# Side-chain replacements in a minibinder against an N-acetyltransferase domain

The target is an N-acetyltransferase domain-containing protein, with this sequence: MLPTYDAVMVPPSTARLRFRQMTEDDLDVMADLLGDPRVMEFYPSPKTREAARAWIEWNEANYAAHGYGLWIVEDHNNTFIGDCGLTWQQVCGRRELEVGYHVRTELQGRGLATEAAAACRDHARSIGVEHLVAIIHPENVRSQRVAVKIGLSLEAEDSTGGMRRLVYGGNL

The starting design is a 64-residue minibinder: MEELSKEEIEKLMDKIRKIYRLAVFIVKILKSLDSEDKKVKKIIKILDEIADFLEDILSQYYRR

Structure prediction before any mutation:
């Protein structure tokens, strides 16, 4: 029996990018992305291949629960760019919807994270999300600039778990 | 208070993710019944709260 679900939607394609759900077939590219210490500079450590598989499965659960999560980001020639999307986070004592993004090291500095994050912001607005955040390490200046470029501004700091994070936010 | 190895924590997170997906699935089934029964509505509310709690644990683990 095929279950009946709400239609699965991804952000519309942009000038350079398209979005699709992660599947197990993406394990190689996701393991390379999340295992790259330059991509994962502001995480405690890069992720192992098994952790990358768990990341995919976590996002499959997000898609099932909400119809969104972190999506695979590719260019229009099907070149893997990274991931970007929308996940719920507990921050400053409340639940907030976060836009998150990771771009392959060799493709950084080209505005691709901004383009992807802007598409995710617009998608969030189109589905009725009222407030969006980006939760960013204080030294991660590049990600902070992305947040500002998509219209978020610094709203708070969160020290949950002993690590200070900047909370950029905006009403949609 | 338990002191868990890295491997034990990863196994726990896998179980939490599976429970989370089950809770979400059950809520979807119960909502599809379109019931006005107060007990059904209460079960949905409780399962939604559980799902939110598990989601917060998973999100904190993977994103931080």
């Amino acid at each position: 029996m095929l279950p009946t679900y709400d239609a699965v939607m991804v952000p519309p394609s942009t000038a350079r990018l398209r979005f699709r759900q992660m599947t197990e077939d993406d394990l190689d590219v996701m393991a390379d992305l999340l295992g790259d210490p330059r991509v994962m500079e502001f995480y405690p450590s890069p992720k192992t291949r098994e952790a990358a598989r768990a990341w995919i499965e976590w996002n499959e659960a997000n898609y099932a629960a909400h119809g969104y999560g972190l999506w695979i980001v590719e260019d229009h020639n099907n070149t893997f760019i990274g991931d970007c999307g929308l996940t719920w986070q507990q921050v400053c004592g409340r639940r907030e919807l976060e836009v998150g993004y990771h771009v392959r090291t060799e493709l950084q500095g080209r505005g691709l994270a901004t383009e992807a994050a802007a598409a995710c912001r617009d998608h969030a607005r189109s589905i009725g999300v009222e407030h969006l955040v980006a939760i960013i390490h204080p030294e991660n200046v590049r990600s902070q600039r992305v947040a500002v470029k998509i219209g978020l501004s610094l709203e708070a700091e969160d020290s949950t778990g002993g690590m200070r994070r900047l909370v950029y936010g905006g009403n949609l | 208070m338990e002191e868990l190895s890295k491997e034990e924590i990863e196994k726990l997170m896998d179980k939490i993710r599976k429970i989370y997906r089950l809770a979400v699935f059950i809520v979807k089934i119960l909502k599809s019944l379109d019931s006005e029964d107060k007990k059904v509505k209460k079960i949905i509310k409780i399962l939604d709260e559980i799902a939110d709690f598990l989601e917060d644990i998973l999100s904190q683990y993977y994103r931080r």

The site includes a helical stretch of the target running from Glu50 to His66, where small alanines lie among two tryptophans, Trp55 and Trp58. Nearby are a target loop holding Lys47 and strands bearing Trp88, Gln89, Gln90, Arg95 and Glu98. The binder's first helix lies along the helical stretch, and its second reaches across to the strands.

All structures and outcomes here come from computer prediction, with no measurement of binding. Each variant is compared with the template, the best design up to that point.

## Y20V and R21L

In the binder's first helix, Tyr20 rests against the target's Ala61 and Ala65, and Arg21 against Ala61. Would valine and leucine suit this nonpolar patch?

Predicted affinity falls sharply, and the model cannot place the variant on the target with confidence. Valine may be too short to cover the surface that tyrosine does, though the two replacements are not tested separately.

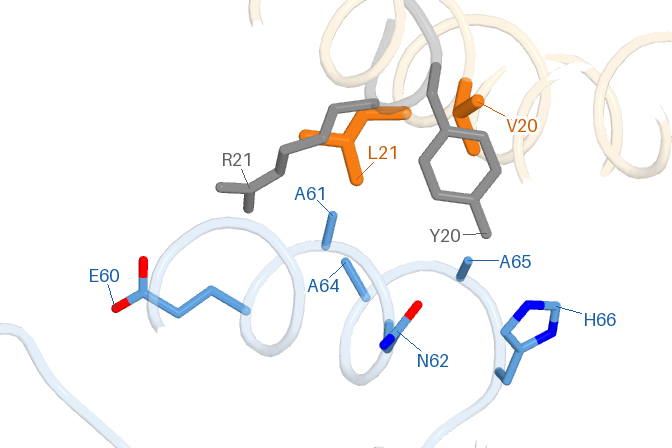
Y20V and R21L near the target's Ala61, Ala65 and His66, with old side chains in gray, new ones in orange and target residues in blue. Dashes in these pictures mark polar contacts in a single prediction; only those that persist from model to model count as bonds in the text.

## D14W and R21V

The binder's Asp14 only grazes the target's Ala54, while Arg21 leans on Ala61. What happens with a large ring at the first position and a small, branched side chain at the second?

This variant comes out far behind in the prediction, with no reliable binding arrangement. Tryptophan might crowd the interface, or valine, a poor helix former, might unsettle the helix.

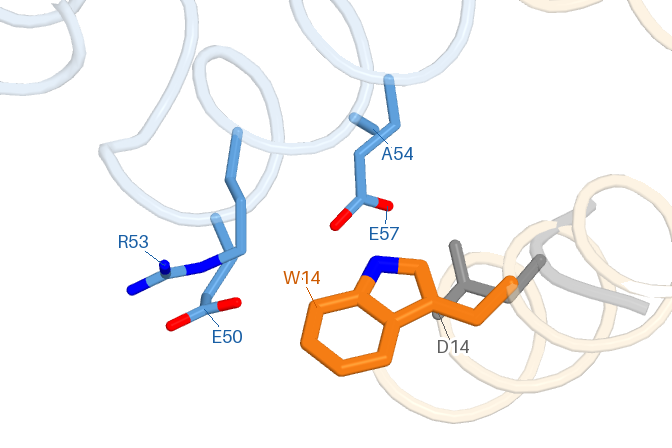
D14W beside the target's Glu50, Arg53, Ala54 and Glu57.

## R17Y

The binder's Arg17 lies against the target's Glu57 and Trp58 and forms a salt bridge with Glu57. Can a tyrosine take over?

Predicted affinity drops steeply, and the binder's placement becomes uncertain. Tyrosine has neither the positive charge nor the flexibility of arginine, so the pairing with Glu57 is probably an important anchor.

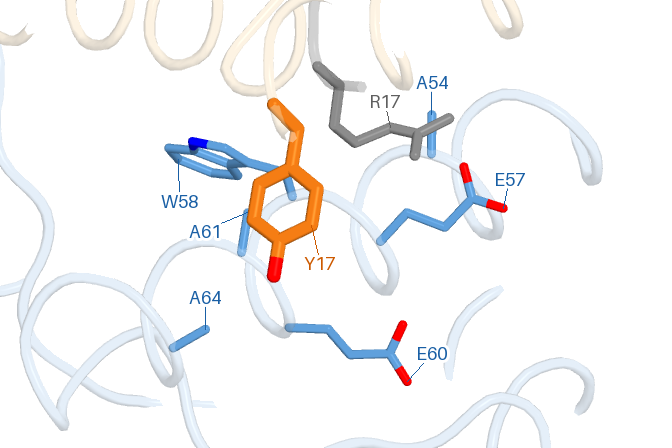
R17Y near the target's Glu57, Trp58 and Ala61.

## D56S

On the binder's second helix, Asp56 touches the target's Gln90 and makes a salt bridge with Arg95. How does a small, neutral serine fare here?

It comes out ahead in the prediction, and D56S enters the template. Ser56 merely brushes Gln90, and the binder's Asp52 loses its backbone hydrogen bond and close packing with Arg95. Lost contacts do not explain a gain. One possibility is that, with the binder's Asp52 and Glu55 already pairing with Arg95, another acid adds more repulsion among neighbors than attraction to the target.

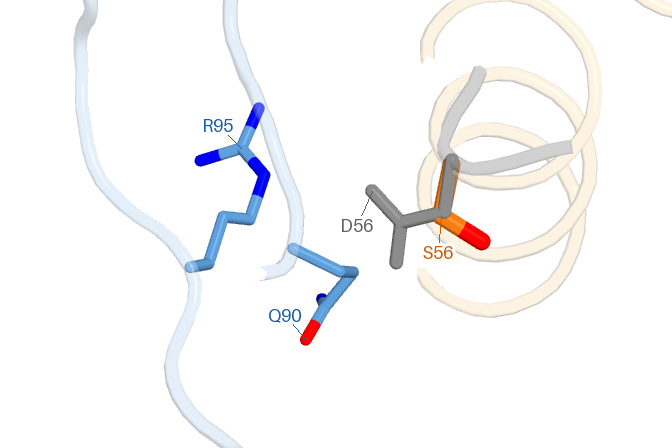
D56S with the target's Gln90 and Arg95.

## R21I and E55W

The binder's Arg21 meets the target's Ala61. Its Glu55 lies against Trp88 and His66, hydrogen-bonds to the histidine and forms a salt bridge with Arg95. Will isoleucine and tryptophan serve in their places?

Predicted affinity falls a long way, and no trustworthy complex emerges. Tryptophan cannot reproduce the polar network of Glu55, which is a plausible cause, although isoleucine may contribute too.

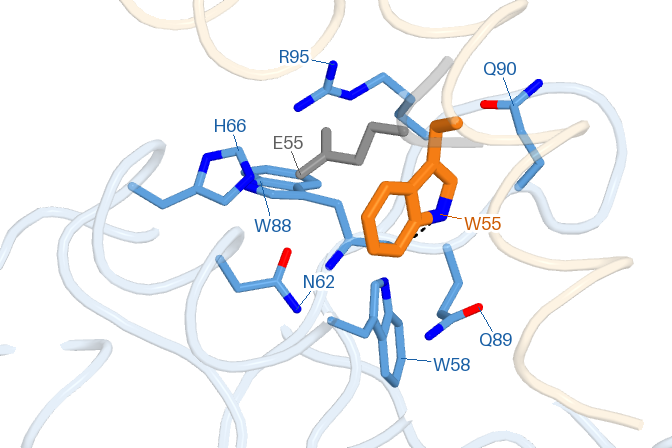
E55W among the target's His66, Trp88 and Arg95.

## R21L and Y62H

Arg21 of the binder still contacts the target's Ala61. Its Tyr62 nestles against Ala54, Trp55 and Trp58, with a backbone hydrogen bond to Lys47. What do leucine and histidine make of these spots?

The variant comes out far ahead in the prediction, and both replacements are carried forward. Leu21 and His62 keep the partners of the residues they replace. Elsewhere on the binder, Asp52 regains its packing with Arg95, Arg17 moves off Trp58, and Glu55 sits less closely against His66.

These shifts say little about so large a gain. Leucine may suit the alanine surface, or the smaller ring may fit better beside the tryptophans. Since Leu21 is tolerated here, Y20V becomes the likelier cause of the first variant's setback.

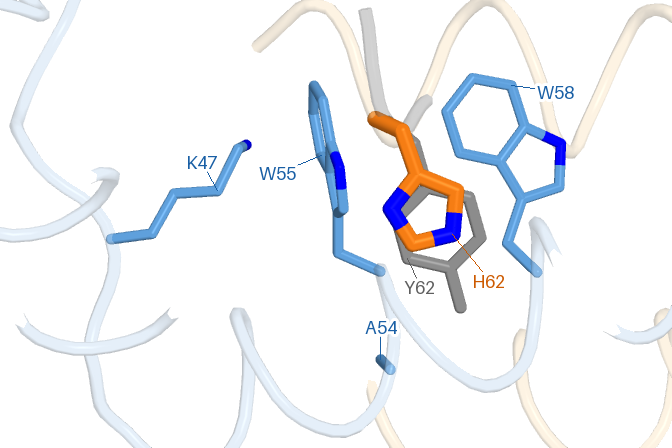
Y62H with the target's Lys47, Ala54, Trp55 and Trp58.

## K6E and Y20W

The binder's Lys6 makes only glancing contact with the target's Thr48. Tyr20 covers Ala61 and Ala65 and, in this template, hydrogen-bonds to His66. What follows from reversing the first residue's charge and enlarging the second's ring?

Predicted affinity rises, and the template takes on both replacements. Glu6 has no lasting contact with the target, whereas Trp20 spreads over Ala61, Asn62, Ala65 and His66. The binder's Lys28 also gains a hydrogen bond to the backbone of Ala65. Alanines leave room for a broad ring, so tryptophan is the likelier contributor, though K6E may play a part.

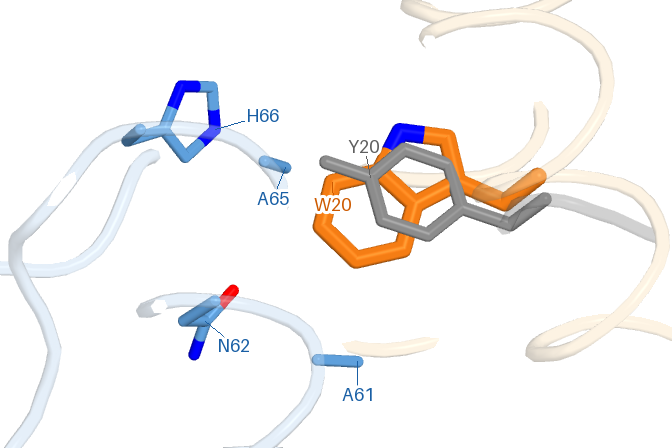
Y20W over the target's Ala61, Asn62, Ala65 and His66.

## K28G and S59H

The binder's Lys28 hydrogen-bonds to the target backbone at Ala64 and Ala65, and its Ser59 does so at Trp88. How do glycine and histidine compare?

They come out well behind in the prediction. Gly28 loses touch with the target. His59 contacts Trp58 and hydrogen-bonds to Thr87, Gln89 and Glu98, while the binder's Leu58 settles against Trp58 and its Arg63 stops resting on Ile135. The new contacts apparently do not make up for the lost bonds to the target backbone, and glycine may also weaken the helix.

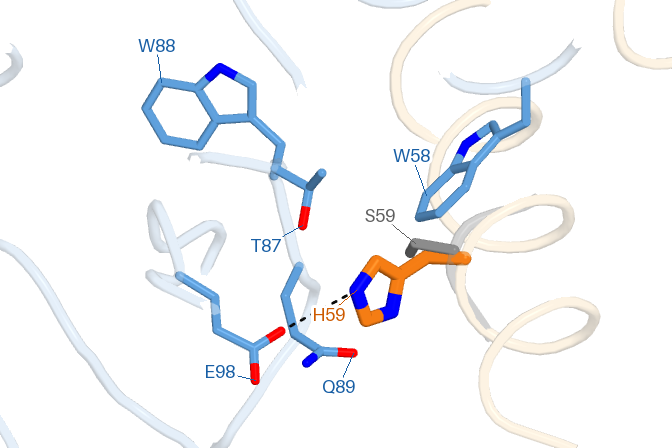
S59H near the target's Trp58, Thr87, Trp88, Gln89 and Glu98.

## D52I and R63T

The binder's Asp52 forms a salt bridge with the target's Arg95. Its Arg63 now pairs with Glu98, rests on Ile135 and hydrogen-bonds to that residue's backbone, but also sits near the like-charged Arg165. What if isoleucine and threonine remove both charges?

Predicted affinity is about the same, so the template stays. Ile52 still lies against Arg95, and Thr63 turns to Trp55 and Trp58. The binder's Ser56 moves onto Gln90, and its Arg64 approaches Arg165. Nonpolar contact may roughly balance the lost salt bridges.

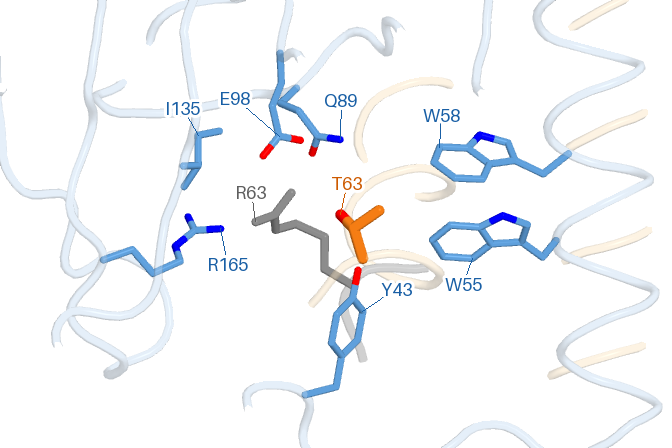
R63T with the target's Trp55, Trp58, Glu98, Ile135 and Arg165.

## D52I

Does isoleucine on its own change matters where the binder's Asp52 pairs with the target's Arg95?

The variant comes out level in the prediction and is not kept. Ile52 stays against Arg95, and the binder's Ser56 again contacts Gln90. This salt bridge seems dispensable, perhaps because the binder's Glu55 also pairs with that arginine.

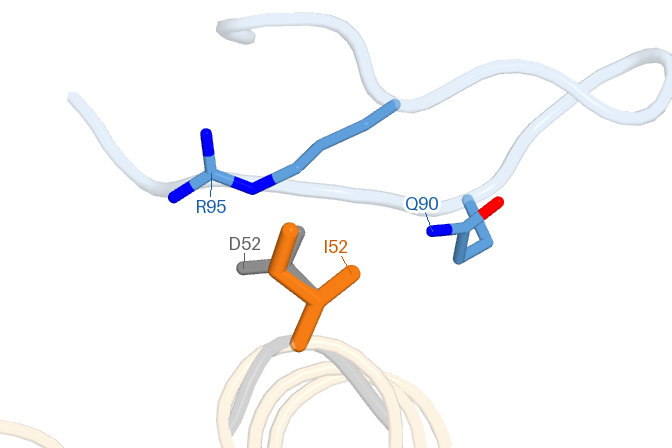
D52I beside the target's Gln90 and Arg95.

## E3G

Glu3 sits in a loop at the start of the binder and has no consistent contact with the target. Does glycine make a difference?

Predicted affinity hardly moves, and the template keeps Glu3. Gly3 is likewise out of contact, which probably explains the result.

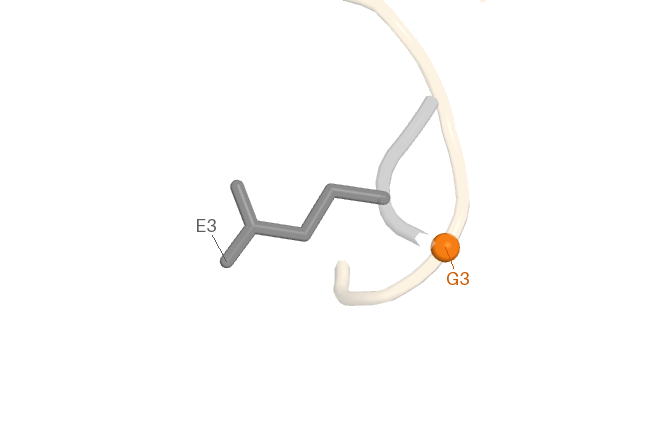
E3G, with no target residue close enough to be drawn.

## W20F and R63T

The binder's Trp20 spans the target's Ala61, Asn62, Ala65 and His66, and its Arg63 engages Glu98 and Ile135. Can phenylalanine and threonine do those jobs?

The prediction puts this variant about even with the template, which is retained. Phe20 touches only Ala65, while Thr63 lies against Trp55 and Trp58 and hydrogen-bonds to Gln89. In this combination a smaller aromatic ring appears sufficient, despite its narrower footprint.

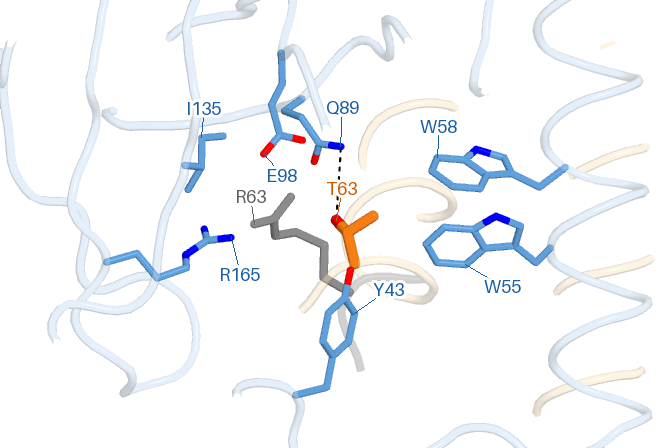
R63T near the target's Trp55, Trp58, Gln89 and Glu98.

## H62G and R64Q

The binder's His62 sits against the target's Ala54, Trp55 and Trp58, and both it and Arg64 make backbone hydrogen bonds with Lys47. What is the effect of glycine and glutamine?

Predicted affinity falls. Gly62 keeps the Lys47 bond but has no side chain to lay against the tryptophans, although the binder's Leu58 now touches Trp58. Gln64 loses its hydrogen bond and only skims Tyr43, Pro44, Ser45 and Lys47. The missing ring is a likely cause, but either replacement could contribute.

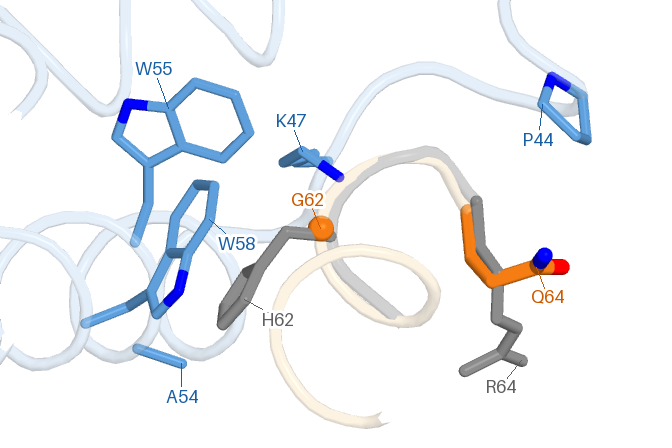
H62G and R64Q with the target's Lys47, Ala54, Trp55 and Trp58.

## W20L and S56H

The binder's Trp20 covers the target from Ala61 to His66, while its Ser56 is just within reach of Gln90. How does the design respond to leucine and histidine?

It comes out behind in the prediction. His56 rests on Gln90, but Leu20 scarcely reaches Ala61. The binder's Glu55 and Leu58 gain packing with His66 and Trp58, respectively, while Lys28 and Ser59 lose their bonds to the backbone of Ala65 and Trp88. As with Y20V, the result suggests that position 20 needs an aromatic ring, though the added bulk at position 56 may also shift the binder.

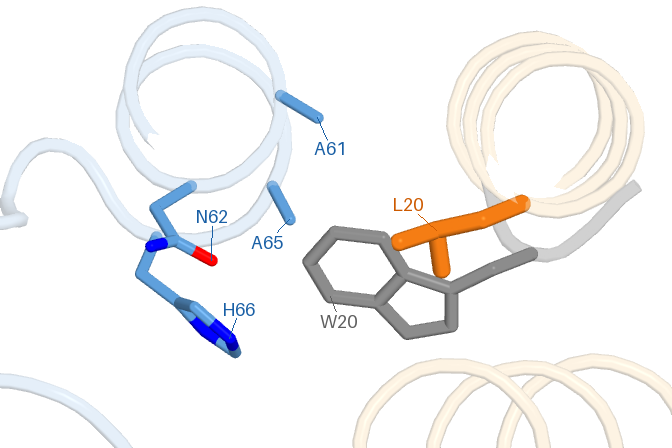
W20L near the target's Ala61, Asn62, Ala65 and His66.

## R63T

The binder's Arg63 contacts the target's Glu98 and Ile135, close to Arg165. What does threonine do there alone?

Predicted affinity is essentially unchanged, and Arg63 stays. Thr63 once more settles against Trp55 and Trp58. It gives up a salt bridge but escapes a like charge and gains packing, effects that may cancel.

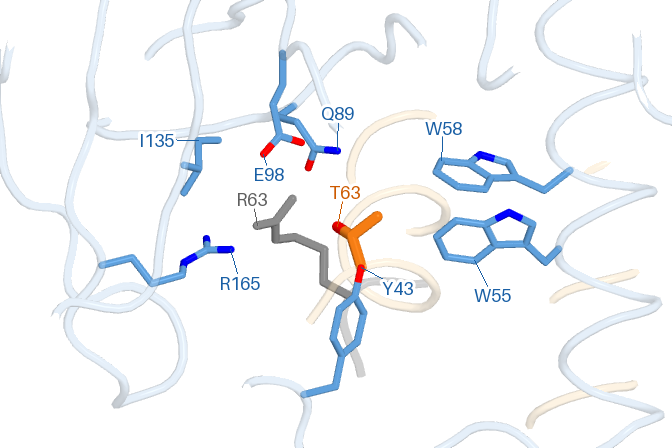
R63T among the target's Trp55, Trp58, Glu98, Ile135 and Arg165.

## D37S

Asp37 lies in a binder loop and makes no regular contact with the target. Does serine alter the outcome?

The variant is on a par with the template in the prediction and is not adopted. Ser37 also stays clear of the target, so it presumably has little influence on the interface.

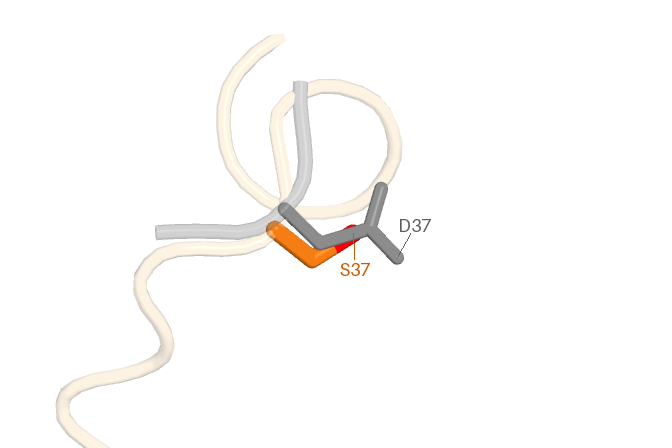
D37S, with no target residue near enough to be shown.

## What this target wants from a binder

The best design carries K6E, Y20W, R21L, D56S and Y62H. It comes out far ahead of the start in the prediction, with a confidently modelled interface: MEELSEEEIEKLMDKIRKIWLLAVFIVKILKSLDSEDKKVKKIIKILDEIADFLESILSQYHRR

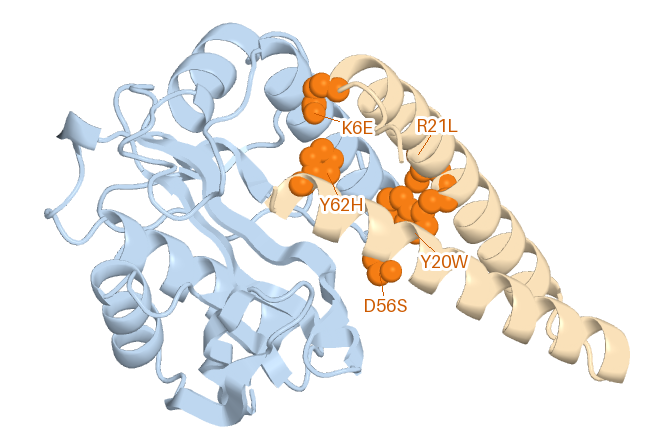
The whole final complex, with the target in pale blue, the binder in pale orange and the side chains that differ from the start as orange spheres.

On the binder's first helix, the predictions favor an arginine at 17 to pair with the target's Glu57, an aromatic ring at 20, and leucine at 21 over the Ala61 and Ala65 patch. Lys28 adds hydrogen bonds to the target backbone.

On the second helix, they favor keeping Glu55 between the target's His66, Trp88 and Arg95, serines at 56 and 59, and histidine at 62 against Ala54, Trp55 and Trp58. Binder positions 52 and 63 can trade their salt bridges for packing at little predicted cost, and the replacements at loop positions 3 and 37 make no appreciable difference.

The clearest thing to avoid is tyrosine in place of Arg17, and aspartate at 56 is also less favored than serine. Other warnings come from paired replacements and are less certain: aliphatic side chains at 20, valine or isoleucine at 21, bulky rings at 14, 55, 56 or 59, glycine at 28 or 62, and glutamine at 64. Throughout, the predictions favor side chains that fit their patch of the target, and an extra salt bridge or hydrogen bond does not by itself raise predicted affinity.